The target was a phage head completion protein from Eubacteriales, possibly a single domain of it.

Target sequence: MRLRNLKAYTLYKAKYVLDDERNQVLDGYEEIAHIYADIQPCKGEVKVQLYGKEITKYLTVYMNIQEGVEEGLYIEANGKYYEIQAIEKWQTHMRFDIKVVV

Starting binder: GEDFDEDLEYLLIIEDEKTGELLKAESIFGAKLDEEAEKIVKQVQKDHKNIDVFALQLIEEEEEQ

Predicted complex (target, then binder):
Amino acid sequence: MRLRNLKAYTLYKAKYVLDDERNQVLDGYEEIAHIYADIQPCKGEVKVQLYGKEITKYLTVYMNIQEGVEEGLYIEANGKYYEIQAIEKWQTHMRFDIKVVV
Amino acid sequence: GEDFDEDLEYLLIIEDEKTGELLKAESIFGAKLDEEAEKIVKQVQKDHKNIDVFALQLIEEEEEQ
Repeated sequence: MRLRNLKAYTLYKAKYVLDDERNQVLDGYEEIAHIYADIQPCKGEVKVQLYGKEITKYLTVYMNIQEGVEEGLYIEANGKYYEIQAIEKWQTHMRFDIKVVV
Repeated sequence: GEDFDEDLEYLLIIEDEKTGELLKAESIFGAKLDEEAEKIVKQVQKDHKNIDVFALQLIEEEEEQ
């Protein structure tokens, strides 16, 4: 059995603006909360079947249940932003995948 | 080393190593963590041969502000 520590990360909301052709363009990220999480590579046969070759673009997050952590928000890790996917809420914790943003 | 704080709660997580399926998640005090984890692992292994077992220490501050 291995002990893993939760680490501090920042939760973000994406900001969009319109360009001259009325397209929505990403204009940065707004910090909305701090979270404590364990972030690991995405793995396992179910995930391989779900994501295929793109599995390397995903990480898996484990954290305590916290209000305001929702699908479509972002977490910054390793100098990159990741978009939160569907969230599994259990009685003891939350688990979800996050996908790297280009 | 692996040092458990007897007074803190740890989240024990057991997953199927091959599929990644969550099999068990349970909060256990550090004082009982090794003992209770062993019992839970034996139960899970009756139906799952290849499991990944880890514990998360919560970084928490009891605060009133």

All structures and binding outcomes here were predictions, with no experimental measurements behind them.

## Trial 1: E2I and V53T

The binder's Glu2, in its opening loop, had no lasting target contact, while Val53, on its third strand, rested against the target's Met1. The swaps were predicted to be neutral, and the starting design remained the template, the best design so far. Ile2 reached the target's Leu3, and Thr53 kept Met1 while adding a backbone hydrogen bond to Arg2. The loss of a contact between binder Leu11 and target Thr92 may have offset these gains.

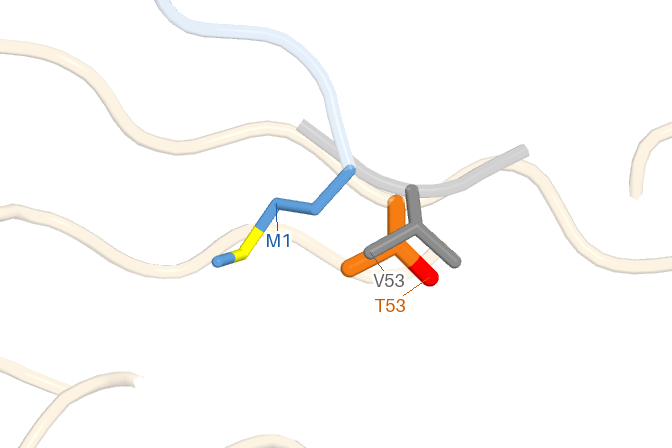
V53T beside the target's Met1, with the old side chain in gray, the new one in orange and target residues in blue. These views use one predicted model apiece and draw its polar contacts as dashes; the text counts only contacts that most of the models share.

## Trial 2: K18R and V53I

In a binder loop, Lys18 lay against the target's Glu45 and shared a backbone hydrogen bond with it; Val53 touched target Met1. Computed binding hardly moved, so the template stood. Both new side chains kept their partners, although Arg18 lacked the backbone bond, as did binder Gln57 with target Arg4. Preserving the positive charge at 18 and the hydrophobic character at 53 probably made the swaps tolerable.

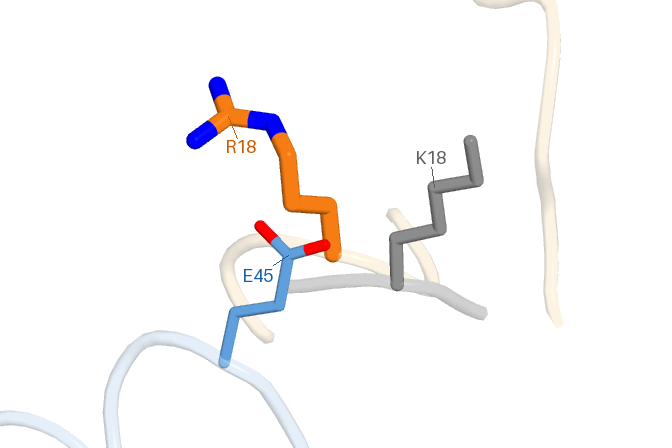
K18R with the target's Glu45.

## Trial 3: L22A

Leu22, in a binder loop, leaned on the target's Trp90. Alanine gave a better predicted binder, which became the template. Ala22 still touched Trp90, suggesting that a methyl group sufficed against the broad indole ring and that leucine's extra bulk had been a burden.

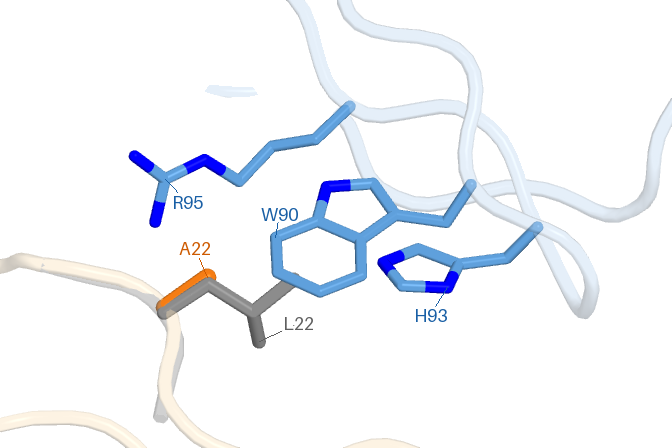
L22A near the target's Trp90, His93 and Arg95.

## Trial 4: G20D and F54H

The backbone of the binder's loop residue Gly20 hydrogen-bonded to target Arg95. Phe54, on the third strand, nestled against the target's Arg2, Arg4 and Tyr62. Computed binding went down, and both swaps were discarded. The variant could not be placed reliably on the target. Aspartate may have restricted the loop, or histidine may have been a poor substitute for the phenyl ring; this trial could not separate the two.

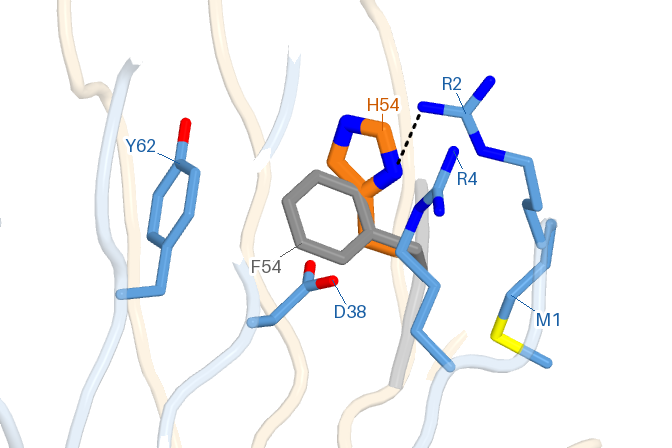
F54H among the target's Arg2, Arg4 and Tyr62.

## Trial 5: K24E and I59L

Lys24, on the binder's second strand, had no persistent partner, and Ile59, in its terminal loop, touched the target's Asn5 and Leu6. The pair was predicted to be neutral and was not kept. Glu24 only grazed target Trp90, while Leu59 lay against Leu6 and Tyr36, apparently exchanging one adequate fit for another.

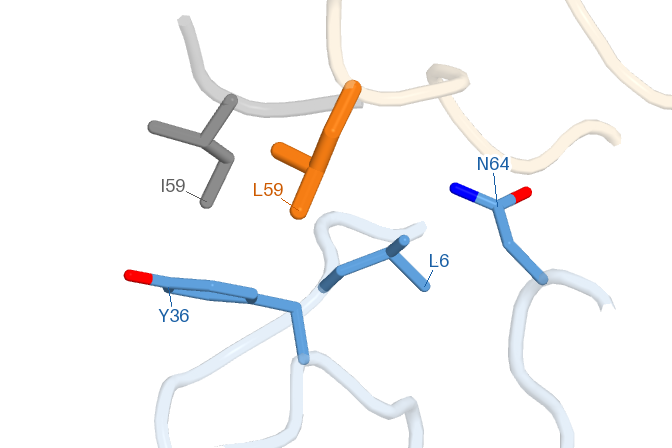
I59L near the target's Leu6, Tyr36 and Asn64, with the old binder superimposed on the new pose.

## Trial 6: G1S, K24E and Q57M

Neither Gly1 nor Lys24 of the binder engaged the target consistently. Gln57, on the third strand, made a backbone hydrogen bond with target Arg4. Together the swaps were predicted to be beneficial, and all three entered the template. Ser1 and Glu24 found no regular partners, Met57 merely brushed the target's Arg4, Asn5 and Leu6, and binder Ala55 gained contact with Met1. These small shifts did not clearly explain the improvement.

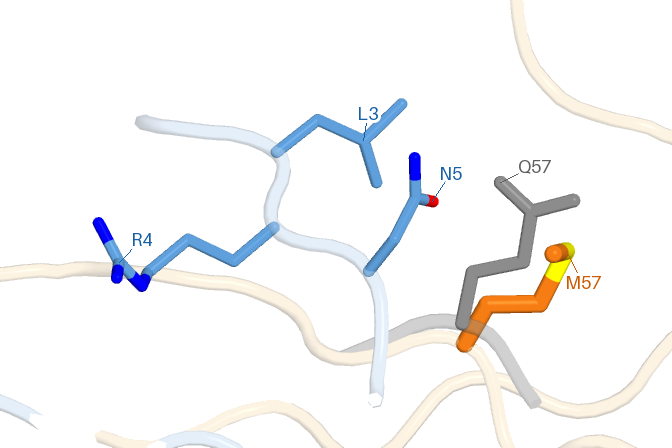
Q57M alongside the target's Leu3, Arg4 and Asn5.

## Trial 7: F54H

The binder's Phe54 still sat against target Arg2, Arg4 and Tyr62. With this swap alone, computed binding fell sharply, and the template kept phenylalanine. No dependable model of the complex emerged. A phenyl ring can pack against both tyrosine and the long side chains of arginine, a role that the smaller, more polar imidazole probably filled badly.

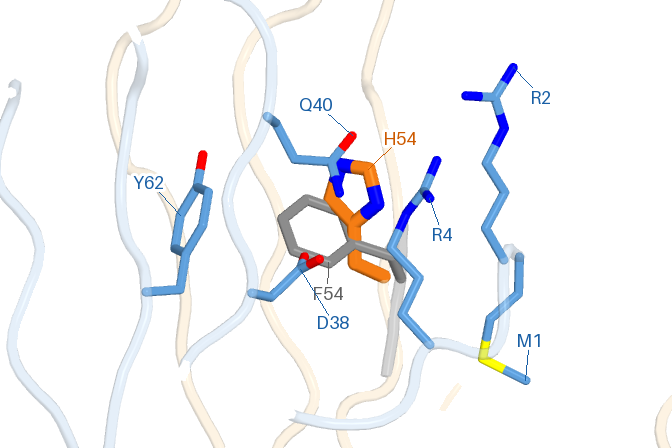
F54H with the target's Arg2, Arg4, Tyr62 and neighboring residues.

## Trial 8: F4Y, F54H and I59L

The binder's loop residue Phe4 covered target Met1 and Leu3, Phe54 met Arg2, Arg4 and Tyr62, and Ile59 skimmed Leu6 and Asn64. The variant was a much poorer predicted binder and was set aside. Its placement was uncertain. Since F54H alone had done similar damage, little could be learned about the other swaps.

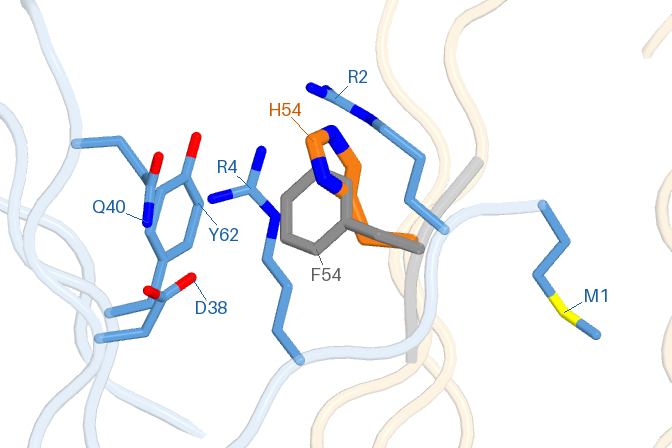
F54H in the region of the target's Arg2, Arg4 and Tyr62.

## Trial 9: G20D, D34E and F54H

Asp34, in the binder's helix, lightly touched target Met1. Gly20 held its backbone bond to target Arg95, and Phe54 its place against Arg2, Arg4 and Tyr62. The combination was predicted to be strongly deleterious, leaving the template unchanged. The binder again had no well-defined position, for which His54 was a sufficient explanation.

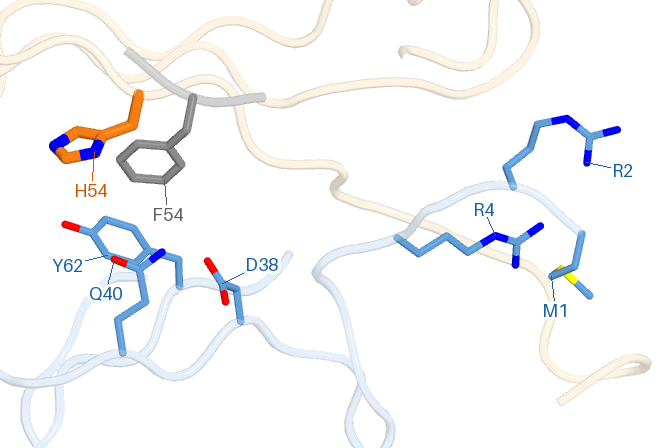
F54H and the nearby target residues Arg2, Arg4 and Tyr62.

## Trial 10: A22T, D52S and A55G

The binder's Ala22 touched target Trp90. On the third strand, Asp52 formed a salt bridge with target Arg2, while Ala55 contacted Met1 and made backbone hydrogen bonds with Arg2 and Arg4. Computed binding went down, and none of the swaps survived.

Thr22 still met Trp90, but binder Ala25 lost it. Ser52 could not form the salt bridge, and Gly55 kept the backbone bonds while giving up Met1, which binder Leu12 now touched. Binder Val53 and Phe54 also lost contacts with Arg2. The missing charge and a more flexible strand could both have contributed.

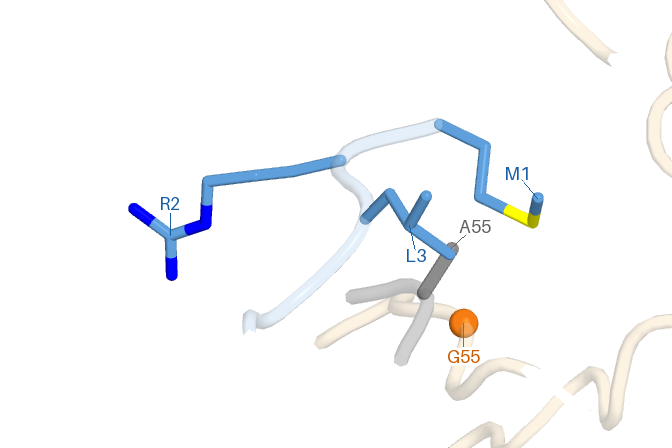
A55G next to the target's Met1, Arg2 and Leu3.

## Trial 11: E15Q

Glu15, on the binder's first strand, lay against the target's Tyr62, hydrogen-bonded to it and formed a salt bridge with Arg95. Glutamine made a far poorer predicted binder and was rejected. The complex could no longer be modelled with confidence. Because glutamine has nearly the same shape as glutamate but no charge, the carboxylate's pairing with Arg95 and Tyr62 was probably a key anchor.

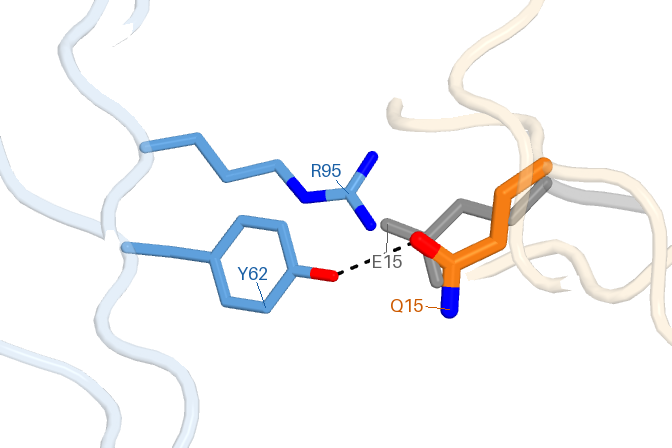
E15Q with the target's Tyr62 and Arg95.

## Trial 12: I59L

The binder's Ile59 made only glancing contact with target Leu6 and Asn64. The swap was predicted to be neutral, so isoleucine stayed. Leu59 settled against Leu6 and Tyr36, and its backbone hydrogen-bonded to Asn64. The fuller contact brought no evident advantage, suggesting that this patch accepted either hydrophobic isomer.

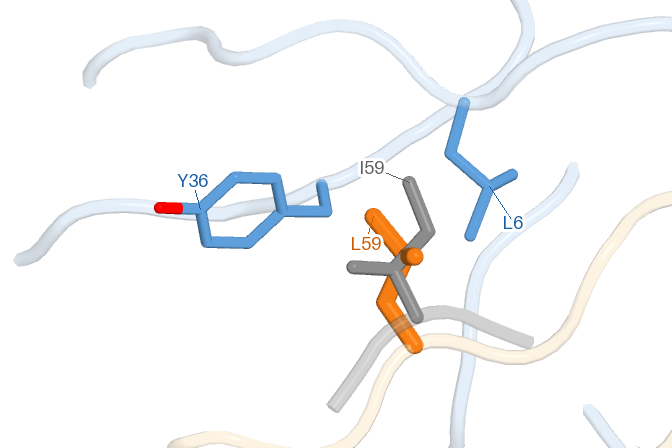
I59L beside the target's Leu6 and Tyr36.

## Trial 13: L11V and E64Q

Leu11, on the binder's first strand, rested on the target's Thr92 and His93; Glu64, near the binder's end, had no stable contact. Computed binding went up, and the template took both swaps.

Val11 kept the same partners, and Gln64 brushed target Tyr36 and Gln66. Elsewhere in the binder, Ile13 shifted from target Tyr62 to His93, Asp52 gained a salt bridge to Arg4, and Met57 gained a backbone bond to Asn64, while Phe54 lost Arg2 and Ala55 lost Met1. Valine, which is compact and favors strands, may have let the binder reseat itself, but neither swap was tested alone.

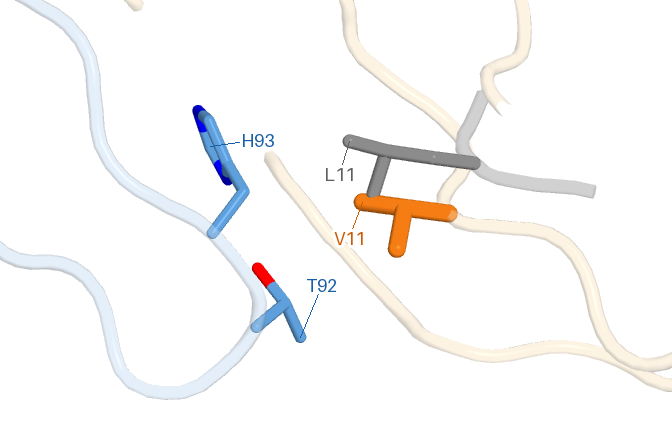
L11V against the target's Thr92 and His93.

## Trial 14: I13V and F54Y

The binder's first-strand Ile13 touched target His93, and Phe54 touched Arg4 and Tyr62. These swaps were predicted to be highly deleterious and were dropped. Val13 retained His93, and Tyr54 added Arg2 to the ring's partners. However, binder Asp52 lost its salt bridge to Arg4, and binder Thr19 its backbone bond to Glu45. The added hydroxyl may have fitted poorly, or the shorter valine may have loosened the packing.

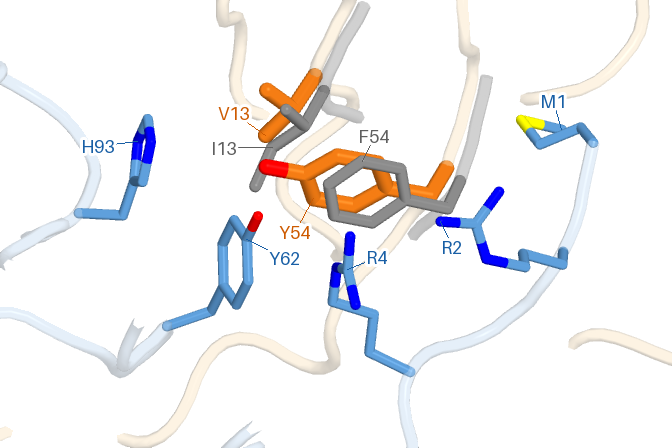
F54Y and I13V with the target's Arg2, Arg4, Tyr62 and His93.

## Trial 15: A22W and S27Q

The binder's Ala22 sat against target Trp90, and Ser27, on the second strand, just reached Thr92. Computed binding dropped steeply, and the template stood. Trp22 spread over Trp90, His93 and Arg95, while Gln27 pressed against Thr92. The larger side chains may have crowded this region. That would fit the earlier gain from shrinking position 22, although S27Q could have shared the blame.

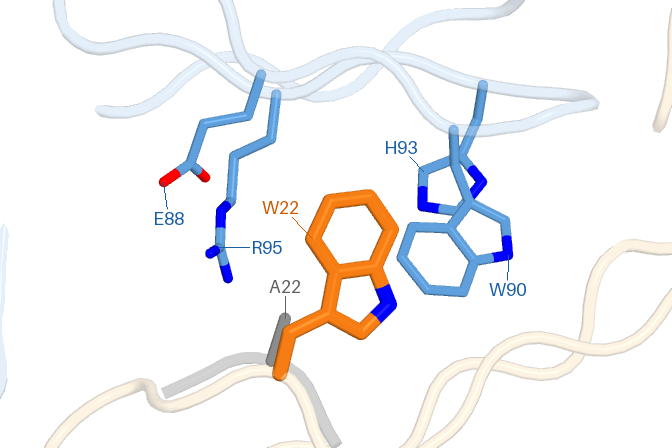
A22W among the target's Glu88, Trp90, His93 and Arg95.

## Trial 16: A55R

The backbone of the binder's Ala55 was hydrogen-bonded to target Arg2 and Arg4. Arginine yielded a much poorer predicted binder and was not retained. Arg55 preserved those bonds and touched target Leu3, but binder Phe4 lost Met1 and Leu3, and binder Leu56 lost Leu6. The long, charged side chain probably displaced hydrophobic packing, while bringing positive charge to a segment already rich in it.

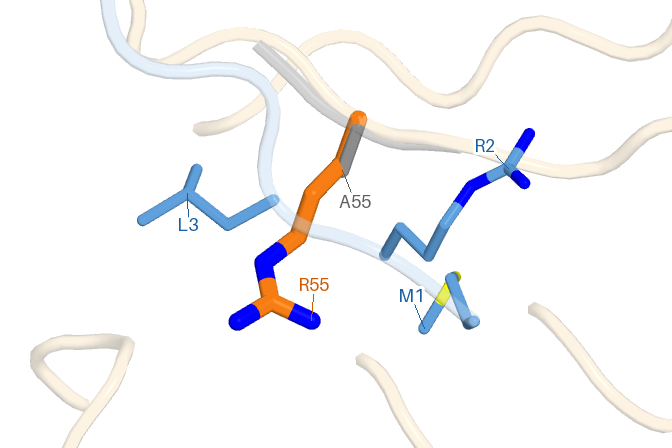
A55R beside the target's Met1, Arg2 and Leu3.

## Trial 17: A37S and I59L

Ala37, in the binder's helix, touched target Met1. Ile59 by now rested on the target's Leu6 and Tyr36, with a backbone bond to Asn64. The pair was predicted to be beneficial and joined the template. Ser37 kept Met1, Leu59 added packing against Asn64, and binder Gln64 gained a backbone hydrogen bond with target Gln66. Since I59L had been neutral on an earlier template, the gain could have come from serine, from the combination or from leucine's altered surroundings.

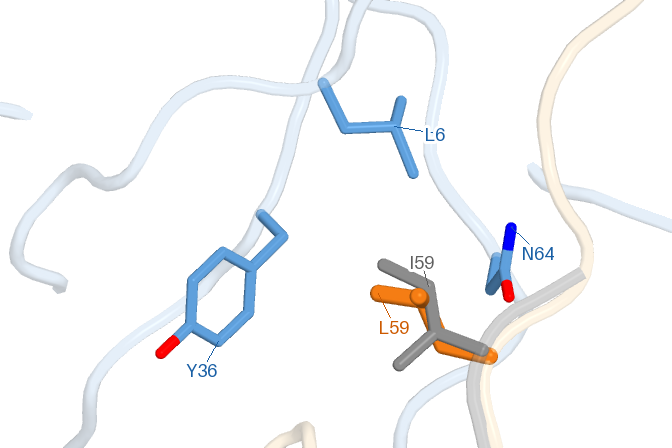
I59L with the target's Leu6, Tyr36 and Asn64.

## Trial 18: D3N and A25L

Asp3, in the binder's opening loop, had no regular partner, while Ala25, on the second strand, touched target Trp90. Computed binding went down markedly, and neither swap was adopted. Asn3 grazed target Leu3, and Leu25 lost steady contact with the target. The binder gained contacts with Arg2, Leu3 and Met63, but its Ser37 lost Met1, Leu56 lost Arg4 and Gln64 lost Gln66. Leucine may have been too large for alanine's place, though the removal of Asp3's charge could also have mattered.

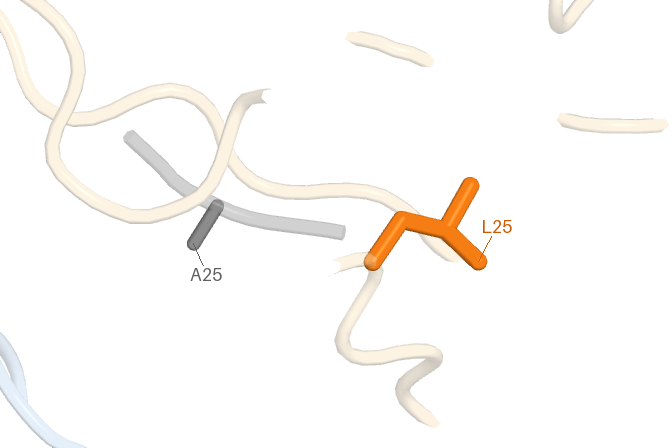
A25L, with the old binder superimposed on the new pose and no target residue near enough to draw.

## Trial 19: G20D and F54H

The binder's Gly20 still made its backbone bond to target Arg95, and Phe54 lay against Arg4 and Tyr62. The swaps were predicted to be severely deleterious, and the template was retained. As with every His54 variant, no trustworthy arrangement of the complex was found. G20D never appeared without F54H, so its own effect remained unknown.

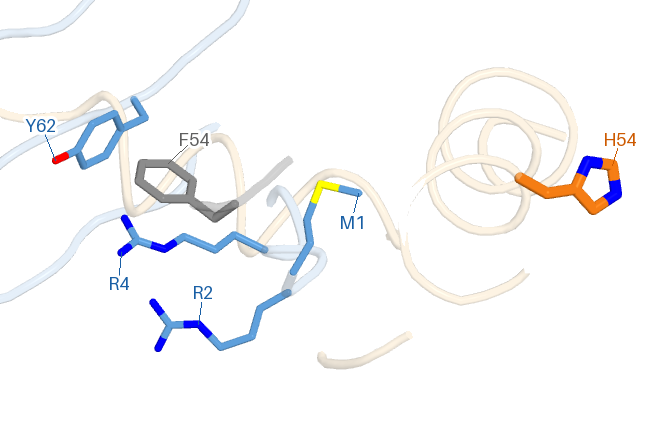
F54H near the target's Arg2, Arg4 and Tyr62, with the variant superimposed on the earlier design's pose.

## The final design

The best design came from trial 17 and carried G1S, L11V, L22A, K24E, A37S, Q57M, I59L and E64Q. It was a far better predicted binder than the starting design, with a confidently modelled interface.

Final binder: SEDFDEDLEYVLIIEDEKTGEALEAESIFGAKLDEESEKIVKQVQKDHKNIDVFALMLLEEEEQQ

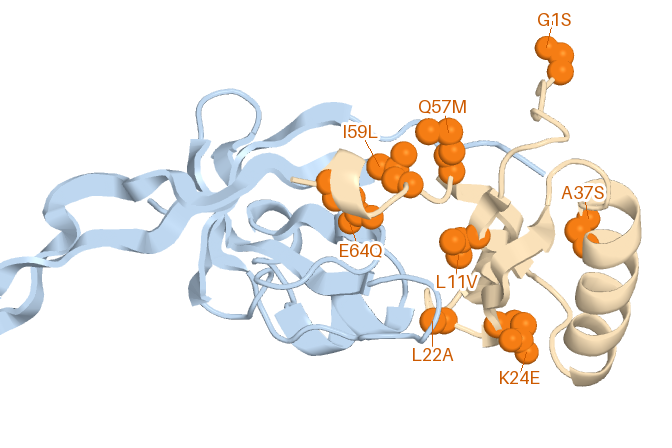
The whole final complex, with the target in pale blue, the binder in pale orange and side chains that differ from the start as orange spheres.

## What the target wanted

The predictions favored a binder with two firm anchors: a carboxylate at position 15, facing the target's Tyr62 and Arg95, and phenylalanine at 54, against Arg4 and Tyr62. They also favored small alanine at 22 beside target Trp90, and at 55, whose backbone paired with Arg2 and Arg4. With less certainty, because the swaps came in groups, they favored aspartate at 52 for those arginines, alanine at 25, valine at 11 and isoleucine at 13.

Hydrophobic side chains completed the modelled interface, with binder Phe4 on the target's Met1 and Leu3, and binder Leu56 and Leu59 around Leu6. The backbone of binder residues 18 to 20 held the target's Glu45, Val46 and Arg95. Conservative swaps at 18, 53 and 59 were tolerated. The predictions argued against removing the charge at 15, placing histidine at 54 or arginine at 55, and probably against adding bulk near Trp90, even where a larger side chain touched more of the target.